Q: Which surface of the target does this nanobody cover? The target is ThiS, a bacterial thiamine biosynthesis protein.

Target: MAQETSGELKLTVNGEMRRIAAGATIADLVESLGLNPQKVAVEHNAEIAPRSTLADVALADGDVLEIVHFVGGG

Starting nanobody: QVQLQESGGGLVQAGGSLRLSCAGSGRSLSDFLVAWFRQAPGKEREFVSSIGPLRNRPVYRDSVKGRFTIARDNAANAVYLQMNSLKPEDTAVYYCAAYSLAEGSDYWGQGTQVTVSS

Predicted complex (target, then binder):
């Protein structure tokens, strides 16, 4: 049984449950996945999240994210 | 795998200050979102503050804004929580946690006791 913790978010990321501390933004999540926020496409609760906004959008408990990493040249 | 060790807790009078440290070993904390939580007896563990990976974006629960400051020191592989203007209601065991969403893992320290007397 997981311990009850206030201010811990439970998210669905690419179909998998993940936990992160409250206050994290989409950009924090992308960086925590080891990905570059400038090289991803993000759907946040079935809506496209523009890359320019990722650092400003706070995550909420129960959020569903689909994240696709673009393969690109360096 | 990262191991976390909290330190810096203790007994302090109201209005005083303490600095908590969360030292990481085994892996660098630089890629983790690191957060402080606290738990008083009989209450749920609650979020206090976090610092994001890479850009070091800080977040605070409202009741500690202006009093607590979180900071990361990658050279020391540590995260600190500077706690000023302490109040009796800040009394709790303070835990640090490190989150890696790539692994789907979270790591927790064993906690450090902070007791604020009036």
């Amino acid at each position: 049984m997981a311990q009850e913790t206030s201010g811990e978010l439970k998210l669905t990321v690419n179909g998998e449950m993940r936990r992160i501390a409250a206050g994290a933004t989409i950009a924090d999540l992308v960086e925590s996945l080891g990905l570059n926020p400038q090289k991803v496409a993000v759907e946040h609760n079935a809506e496209i999240a523009p890359r320019s906004t990722l650092a400003d959008v706070a995550l909420a408990d129960g959020d569903v994210l689909e994240i696709v990493h673009f393969v690109g040249g360096g | 795998q990262v191991q976390l060790q909290e330190s810096g807790g203790g007994l302090v009078q109201a209005g005083g200050s303490l600095r908590l440290s969360c030292a990481g070993s085994g892996r660098s904390l630089s890629d983790f979102l690191v957060a402080w939580f606290r738990q008083a007896p009989g209450k749920e563990r609650e979020f206090v503050s976090s610092i994001g990976p890479l850009r070091n974006r800080p977040v605070y629960r409202d009741s500690v804004k202006g009093r607590f400051t979180i900071a990361r020191d990658n050279a020391a592989n540590a995260v600190y929580l500077q706690m000023n203007s302490l109040k009796p209601e800040d009394t709790a065991v303070y835990y640090c946690a490190a989150y890696s969403l790539a692994e789907g893992s979270d790591y927790w320290g064993q906690g450090t006791q902070v007791t604020v007397s009036s």

A: It covers the target's R18 to A21 strand, the following loop and the helix from D28 to L33, mainly with its CDRs, while its framework meets the target's N-terminal stretch. Numbering is sequential along each chain, not by an antibody scheme. All structures and binding outcomes here are computed, not measured.

Q: Binder L101, in CDR3, lies against target R18, I20, L29, S32 and L33, with backbone hydrogen bonds to R18 and S32. Does L101→I give better affinity than the incumbent, the best design so far?

A: No, predicted affinity is poorer, and the mutant has no reliable pose. Isoleucine is just as hydrophobic but branches nearer the backbone, which may fit awkwardly in this version of the binder.

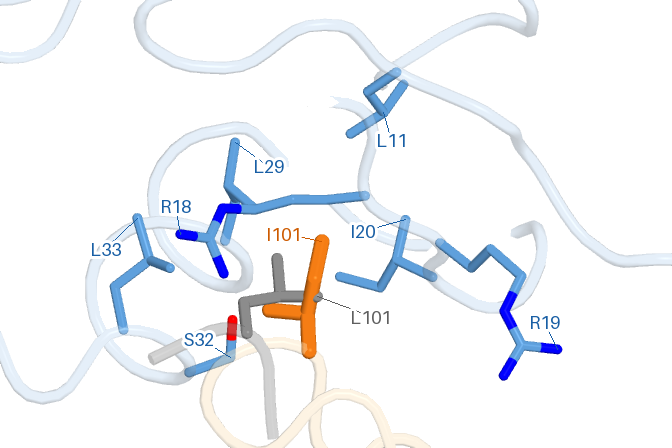
L101→I near target R18, I20, L29, S32 and L33, with the old side chain gray, the new one orange and target residues blue. Throughout, dashed lines are the polar contacts of just the one model drawn; a bond that most other predictions lack is treated as absent in the text.

Q: Binder G104, also in CDR3, only grazes target R18. Does G104→E leave binding better or worse?

A: Worse, by prediction, with no dependable placement on the target. Glutamate could in principle pair with R18, but the loop may need glycine's flexibility or small size.

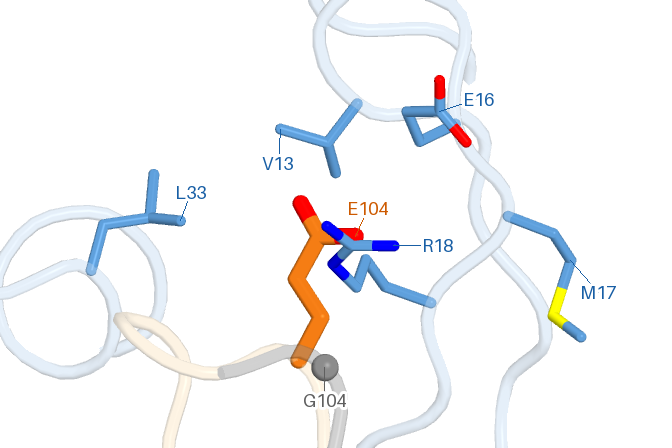
G104→E, overlaid on the earlier pose, near target E16, M17 and R18.

Q: Binder A35, in CDR1, just reaches target A21. How does A35→W alter recognition?

A: Predicted recognition worsens, and the binding position becomes uncertain. There is probably too little room for tryptophan's double ring.

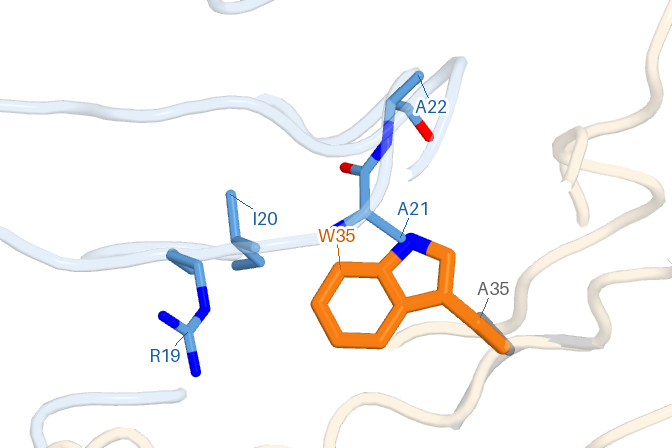
A35→W, overlaid on the earlier pose, near target I20, A21 and A22.

Q: Binder G52, in CDR2, brushes target D28. Would the G52→S mutant bind less well than the incumbent?

A: No, it is expected to bind better, and becomes the incumbent. Serine gains a hydrogen bond to target E31, suggesting that a small hydroxyl suits this acidic side of the helix.

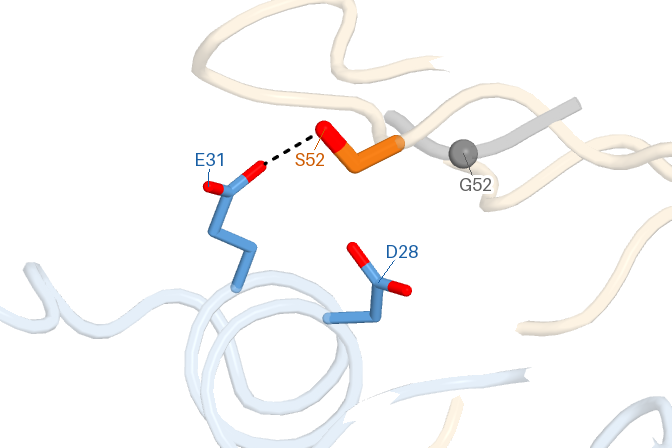
G52→S beside target D28 and E31.

Q: Binder S52 now hydrogen-bonds to target E31. Does S52→N give better affinity?

A: No, predicted affinity is far poorer, and no convincing complex emerges. Asparagine can also donate hydrogen bonds, but its larger amide may not fit where glycine and serine do.

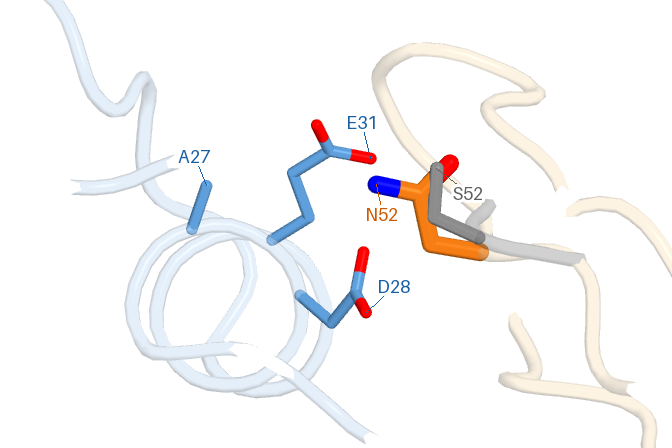
S52→N, overlaid on the earlier pose, near target A27, D28 and E31.

Q: Binder D106, in CDR3, forms a salt bridge with target R19 but sits near the like charge of target E8. Is binding better or worse with D106→N?

A: Better, in the prediction, so the substitution stays. Asparagine gives up the salt bridge and only skims R19. Relief from repulsion by E8 seems to outweigh that loss.

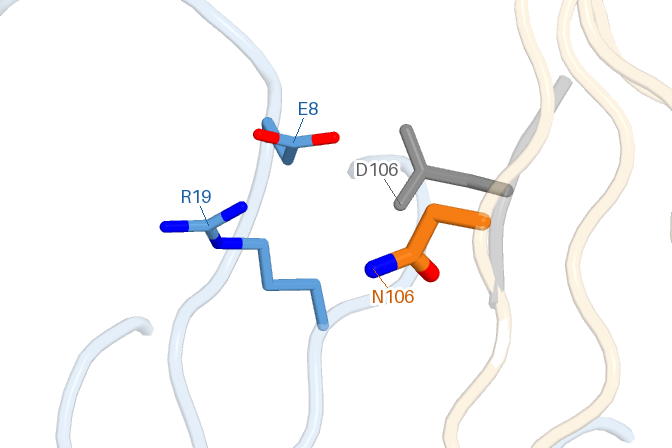
D106→N beside target E8 and R19.

Q: Binder L54 contacts target E31. Binder Y99 hydrogen-bonds to target E8 and lies along R19 to A21, while binder A102 bonds to the backbone of target S32 and touches L33. How does L54→V + Y99→R + A102→V alter recognition?

A: Modelled recognition worsens sharply, leaving no trustworthy pose. Losing the tyrosine ring, or branching near the backbone at either valine, could be responsible; the effects cannot be separated.

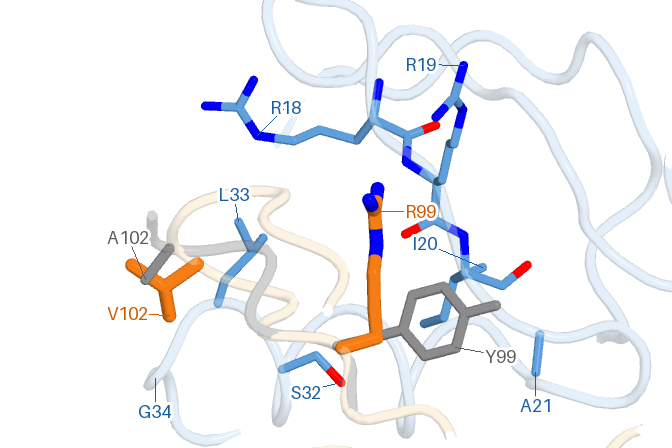
Y99→R and A102→V, overlaid on the earlier pose, near target R19, I20, S32 and L33.

Q: Binder P53 rests on target E31, binder S100 grazes target S32, and binder A102 still meets S32 and L33. Would P53→R + S100→N + A102→M bind less well?

A: No, it is predicted to bind better, and all three substitutions carry forward. R53 hydrogen-bonds to the backbone of E31, N100 remains marginal, and M102 keeps alanine's contacts. Arginine may suit the acidic helix and methionine the hydrophobic L33, but neither can be credited alone.

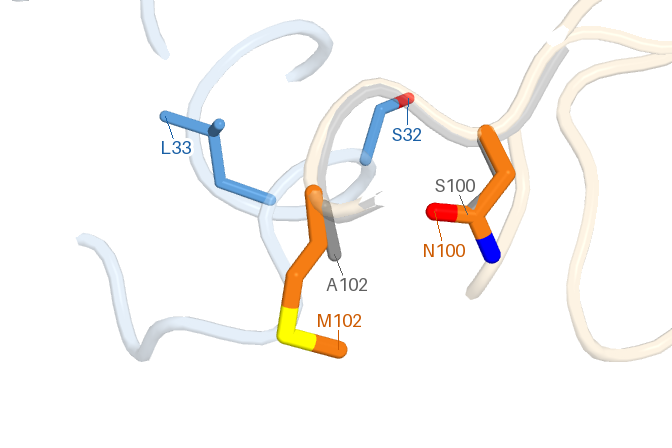
A102→M and S100→N beside target S32 and L33.

Q: Binder E103, in CDR3, has only a faint contact with target R18. Does E103→D improve affinity?

A: No, computed affinity is far poorer. Aspartate makes no lasting contact, binder L101 and M102 lose their backbone bonds to target S32, and binder F47 trades target G7 for A22. Shortening this side chain may shift the loop and the pose with it.

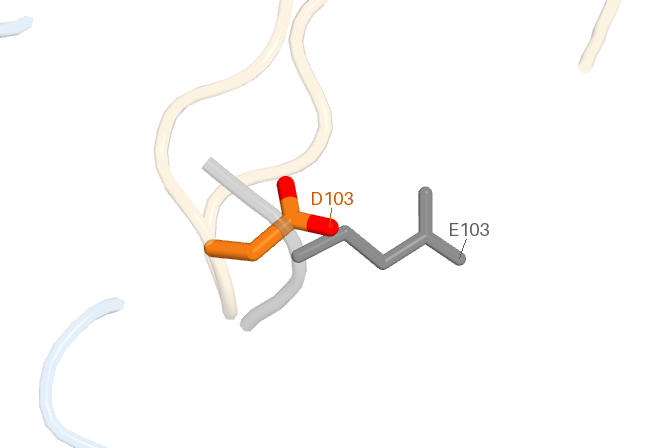
E103→D, with the old binder overlaid on the new pose and no target residue near enough to draw.

Q: Binder L33, in CDR1, sits against target I20. Does L33→R leave binding better or worse?

A: Much worse, as modelled, with no settled binding position. A charge is probably costly against the hydrophobic I20, even with target D28 nearby.

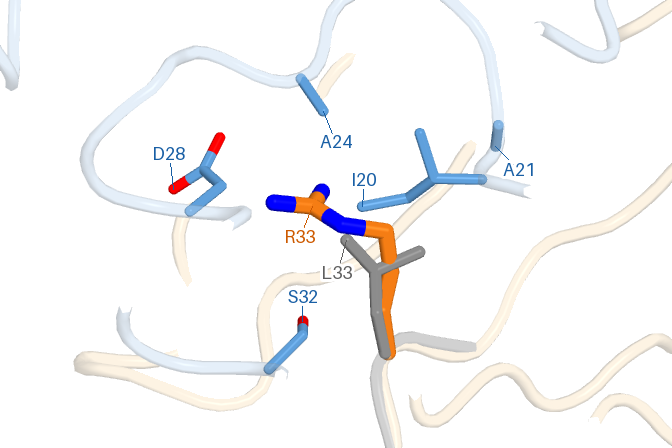
L33→R, overlaid on the earlier pose, near target I20, A24 and D28.

Q: Binder L101 retains its original contacts between the target's strand and helix. How does L101→I alter recognition in the present incumbent?

A: Predicted recognition is essentially unchanged, and leucine stays. Isoleucine touches the same residues, but the backbone bonds to target S32 disappear, as does binder L54's bond to E31, while binder M102 gains one to R18. The intervening substitutions may make isoleucine easier to accommodate than before.

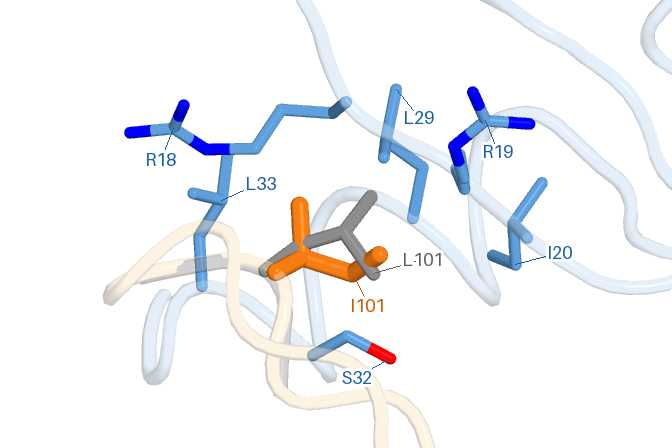
L101→I among target R18, I20, L29, S32 and L33.

Q: Binder R55 forms salt bridges with target D28 and E31, and binder L101 nestles against target I20, L29 and L33. Would R55→N + L101→W bind less well?

A: Yes, far less well by prediction, and its placement is unresolved. Asparagine removes a complementary charge and tryptophan may overfill the hydrophobic patch; either could explain it.

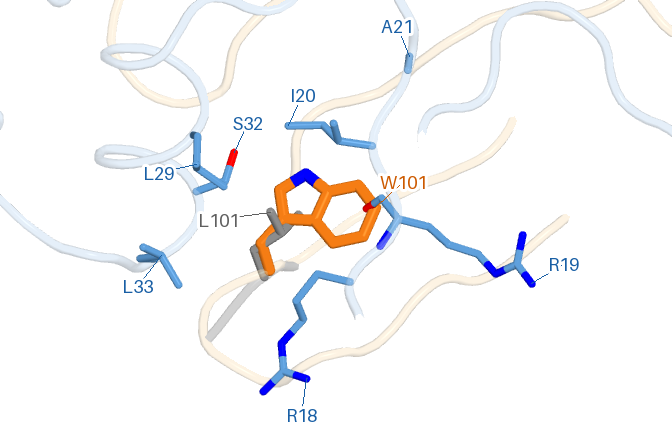
L101→W, overlaid on the earlier pose, near target I20, L29, S32 and L33.

Q: Binder R53 hydrogen-bonds to the backbone of target E31, and binder L101 occupies that same patch. Does R53→Y + L101→Y give better affinity?

A: No, expected affinity is much poorer, with no credible pose. The rings may cost a polar contact at 53 and cause crowding at 101, though this pair cannot apportion the loss.

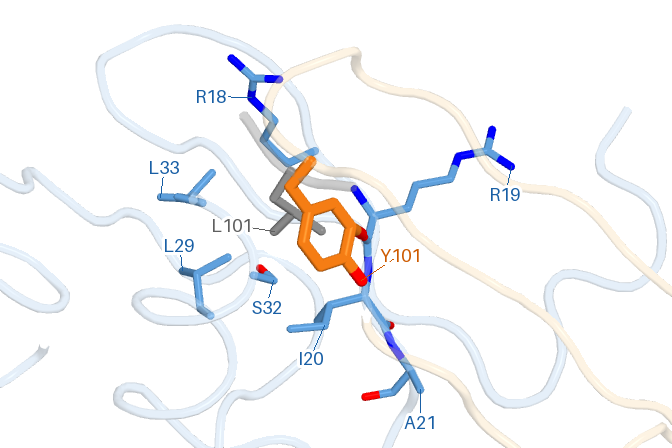
L101→Y near target R18, I20, L29 and L33.

Q: Binder R55 pairs with target D28 and E31, binder V59 touches target G23, and binder Y99 bonds to target E8 beside R19 to A21. Is binding better or worse with R55→Y + V59→H + Y99→W?

A: Far worse, in the prediction, and the complex is poorly defined. Losing arginine's charge, losing the hydroxyl at 99 and adding bulk are all plausible causes.

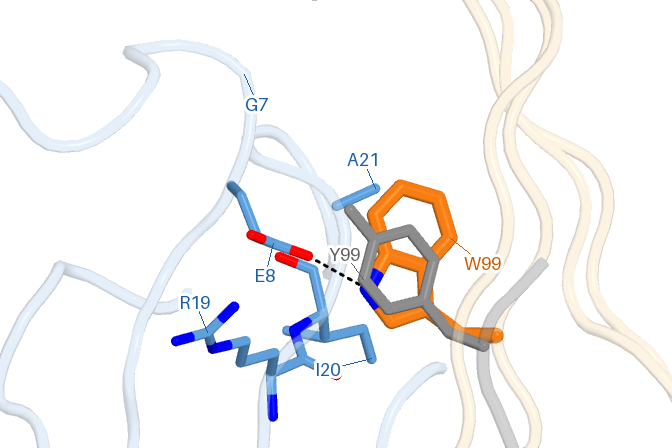
Y99→W near target E8, R19, I20 and A21.

Q: Binder L33 still touches target I20, while binder N56, in CDR2, has no consistent contact. How does L33→Y + N56→G alter recognition?

A: Predicted recognition improves, making this the incumbent. Y33 keeps I20 and also reaches target A24 and D28, while G56 stays clear of the target. Binder L101 and M102 lose their backbone bonds to S32, and M102 gains one to R18. The ring's wider coverage is a plausible reason, but glycine could also help the loop bend.

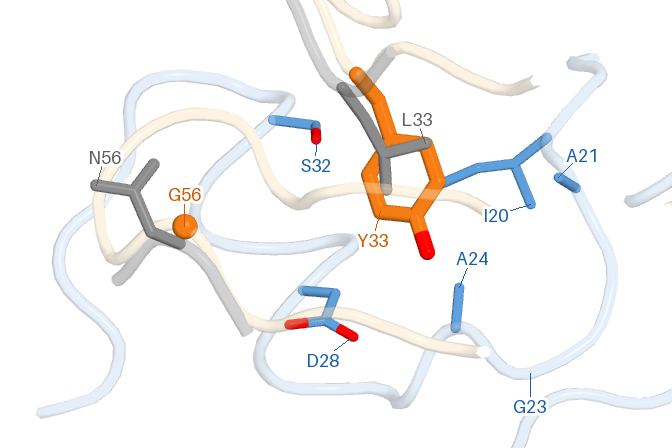
L33→Y and N56→G, with target I20, A24 and D28.

Q: Binder Y99 bonds to target E8 and lies on R19 and I20; binder L101 covers target I20, L29 and L33. Would Y99→N + L101→D bind less well?

A: Yes, much less well as computed, with no stable placement. Together the substitutions remove an aromatic ring and put a charge against hydrophobic residues, probably weakening the centre of the interface.

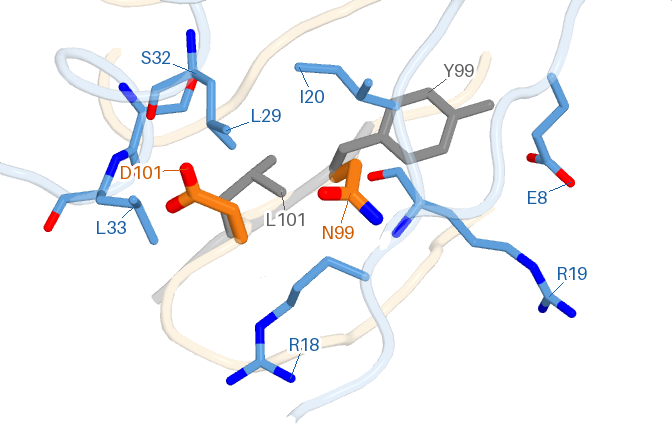
L101→D and Y99→N, overlaid on the earlier pose, near target E8, R19, I20, L29 and L33.

Q: Binder R53 still bonds to the backbone of target E31. Does R53→Y alone give better affinity?

A: No, predicted affinity is far poorer. Tyrosine leans on target S32 instead. Binder L101 loses target L33, binder M102 loses its bond to R18, and binder F47 picks up A22. The ring seems to unseat CDR3 as well as forfeiting the E31 bond, so it may also have hurt the earlier double-tyrosine mutant.

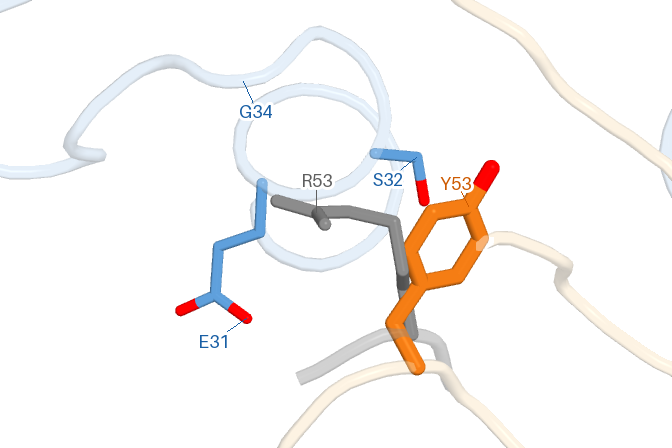
R53→Y near target E31, S32 and G34.

Q: Binder Y99 hydrogen-bonds to target E8 and rests on E8, R19 and I20. Does Y99→F leave binding better or worse?

A: Far worse, by prediction, and the pose is no longer reliable. Only the hydroxyl is removed, which suggests that its bond to E8 matters and a ring alone is insufficient.

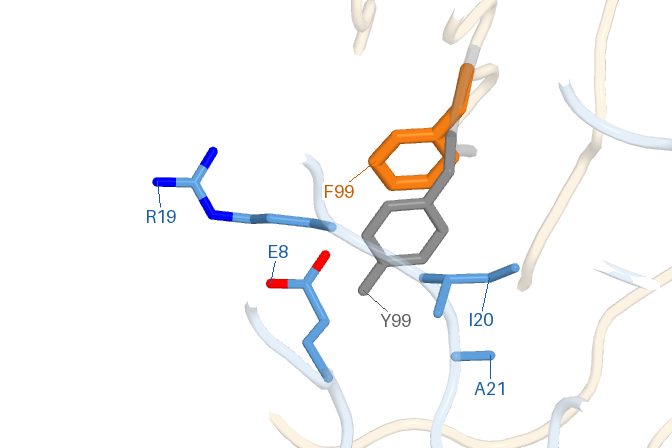
Y99→F near target E8, R19, I20 and A21.

Q: Which design is best overall?

A: The one carrying L33→Y + G52→S + P53→R + N56→G + S100→N + A102→M + D106→N. It is predicted to bind far better than the start, with a confidently modelled interface.

Final nanobody: QVQLQESGGGLVQAGGSLRLSCAGSGRSLSDFYVAWFRQAPGKEREFVSSISRLRGRPVYRDSVKGRFTIARDNAANAVYLQMNSLKPEDTAVYYCAAYNLMEGSNYWGQGTQVTVSS

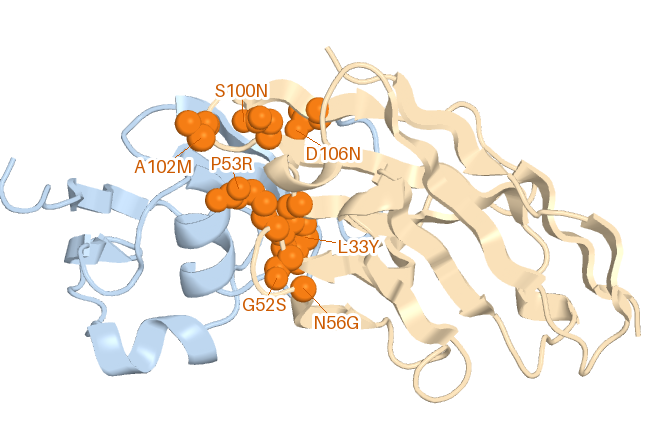
The final complex, with the target pale blue, the binder pale orange and side chains that differ from the start as orange spheres.

Q: What does this target want from a binder?

A: The predictions favor hydrophobic contact around target I20, L29 and L33, with polar partners on either side. Binder 101 suits leucine, with isoleucine tolerated in one background. Binder 99 needs tyrosine's hydroxyl toward target E8. Binder Y33 and M102 extend the packing, though each arrived alongside other substitutions.

Facing the acidic target D28 and E31, the predictions favor a small serine at binder 52 and arginine at 53, with R55 and R57 supplying salt bridges. Near target E8, neutral asparagine at 106 is preferred to aspartate. Framework F37, R45 and F47 hold the target's N-terminal stretch, but their replacement is untested.

The predictions argue against bulk at binder 35 or 52, arginine at 33, tyrosine at 53, shortening E103 and glutamate at 104. Rings or a charge at 101 also look unfavorable, although that evidence comes only from combined substitutions.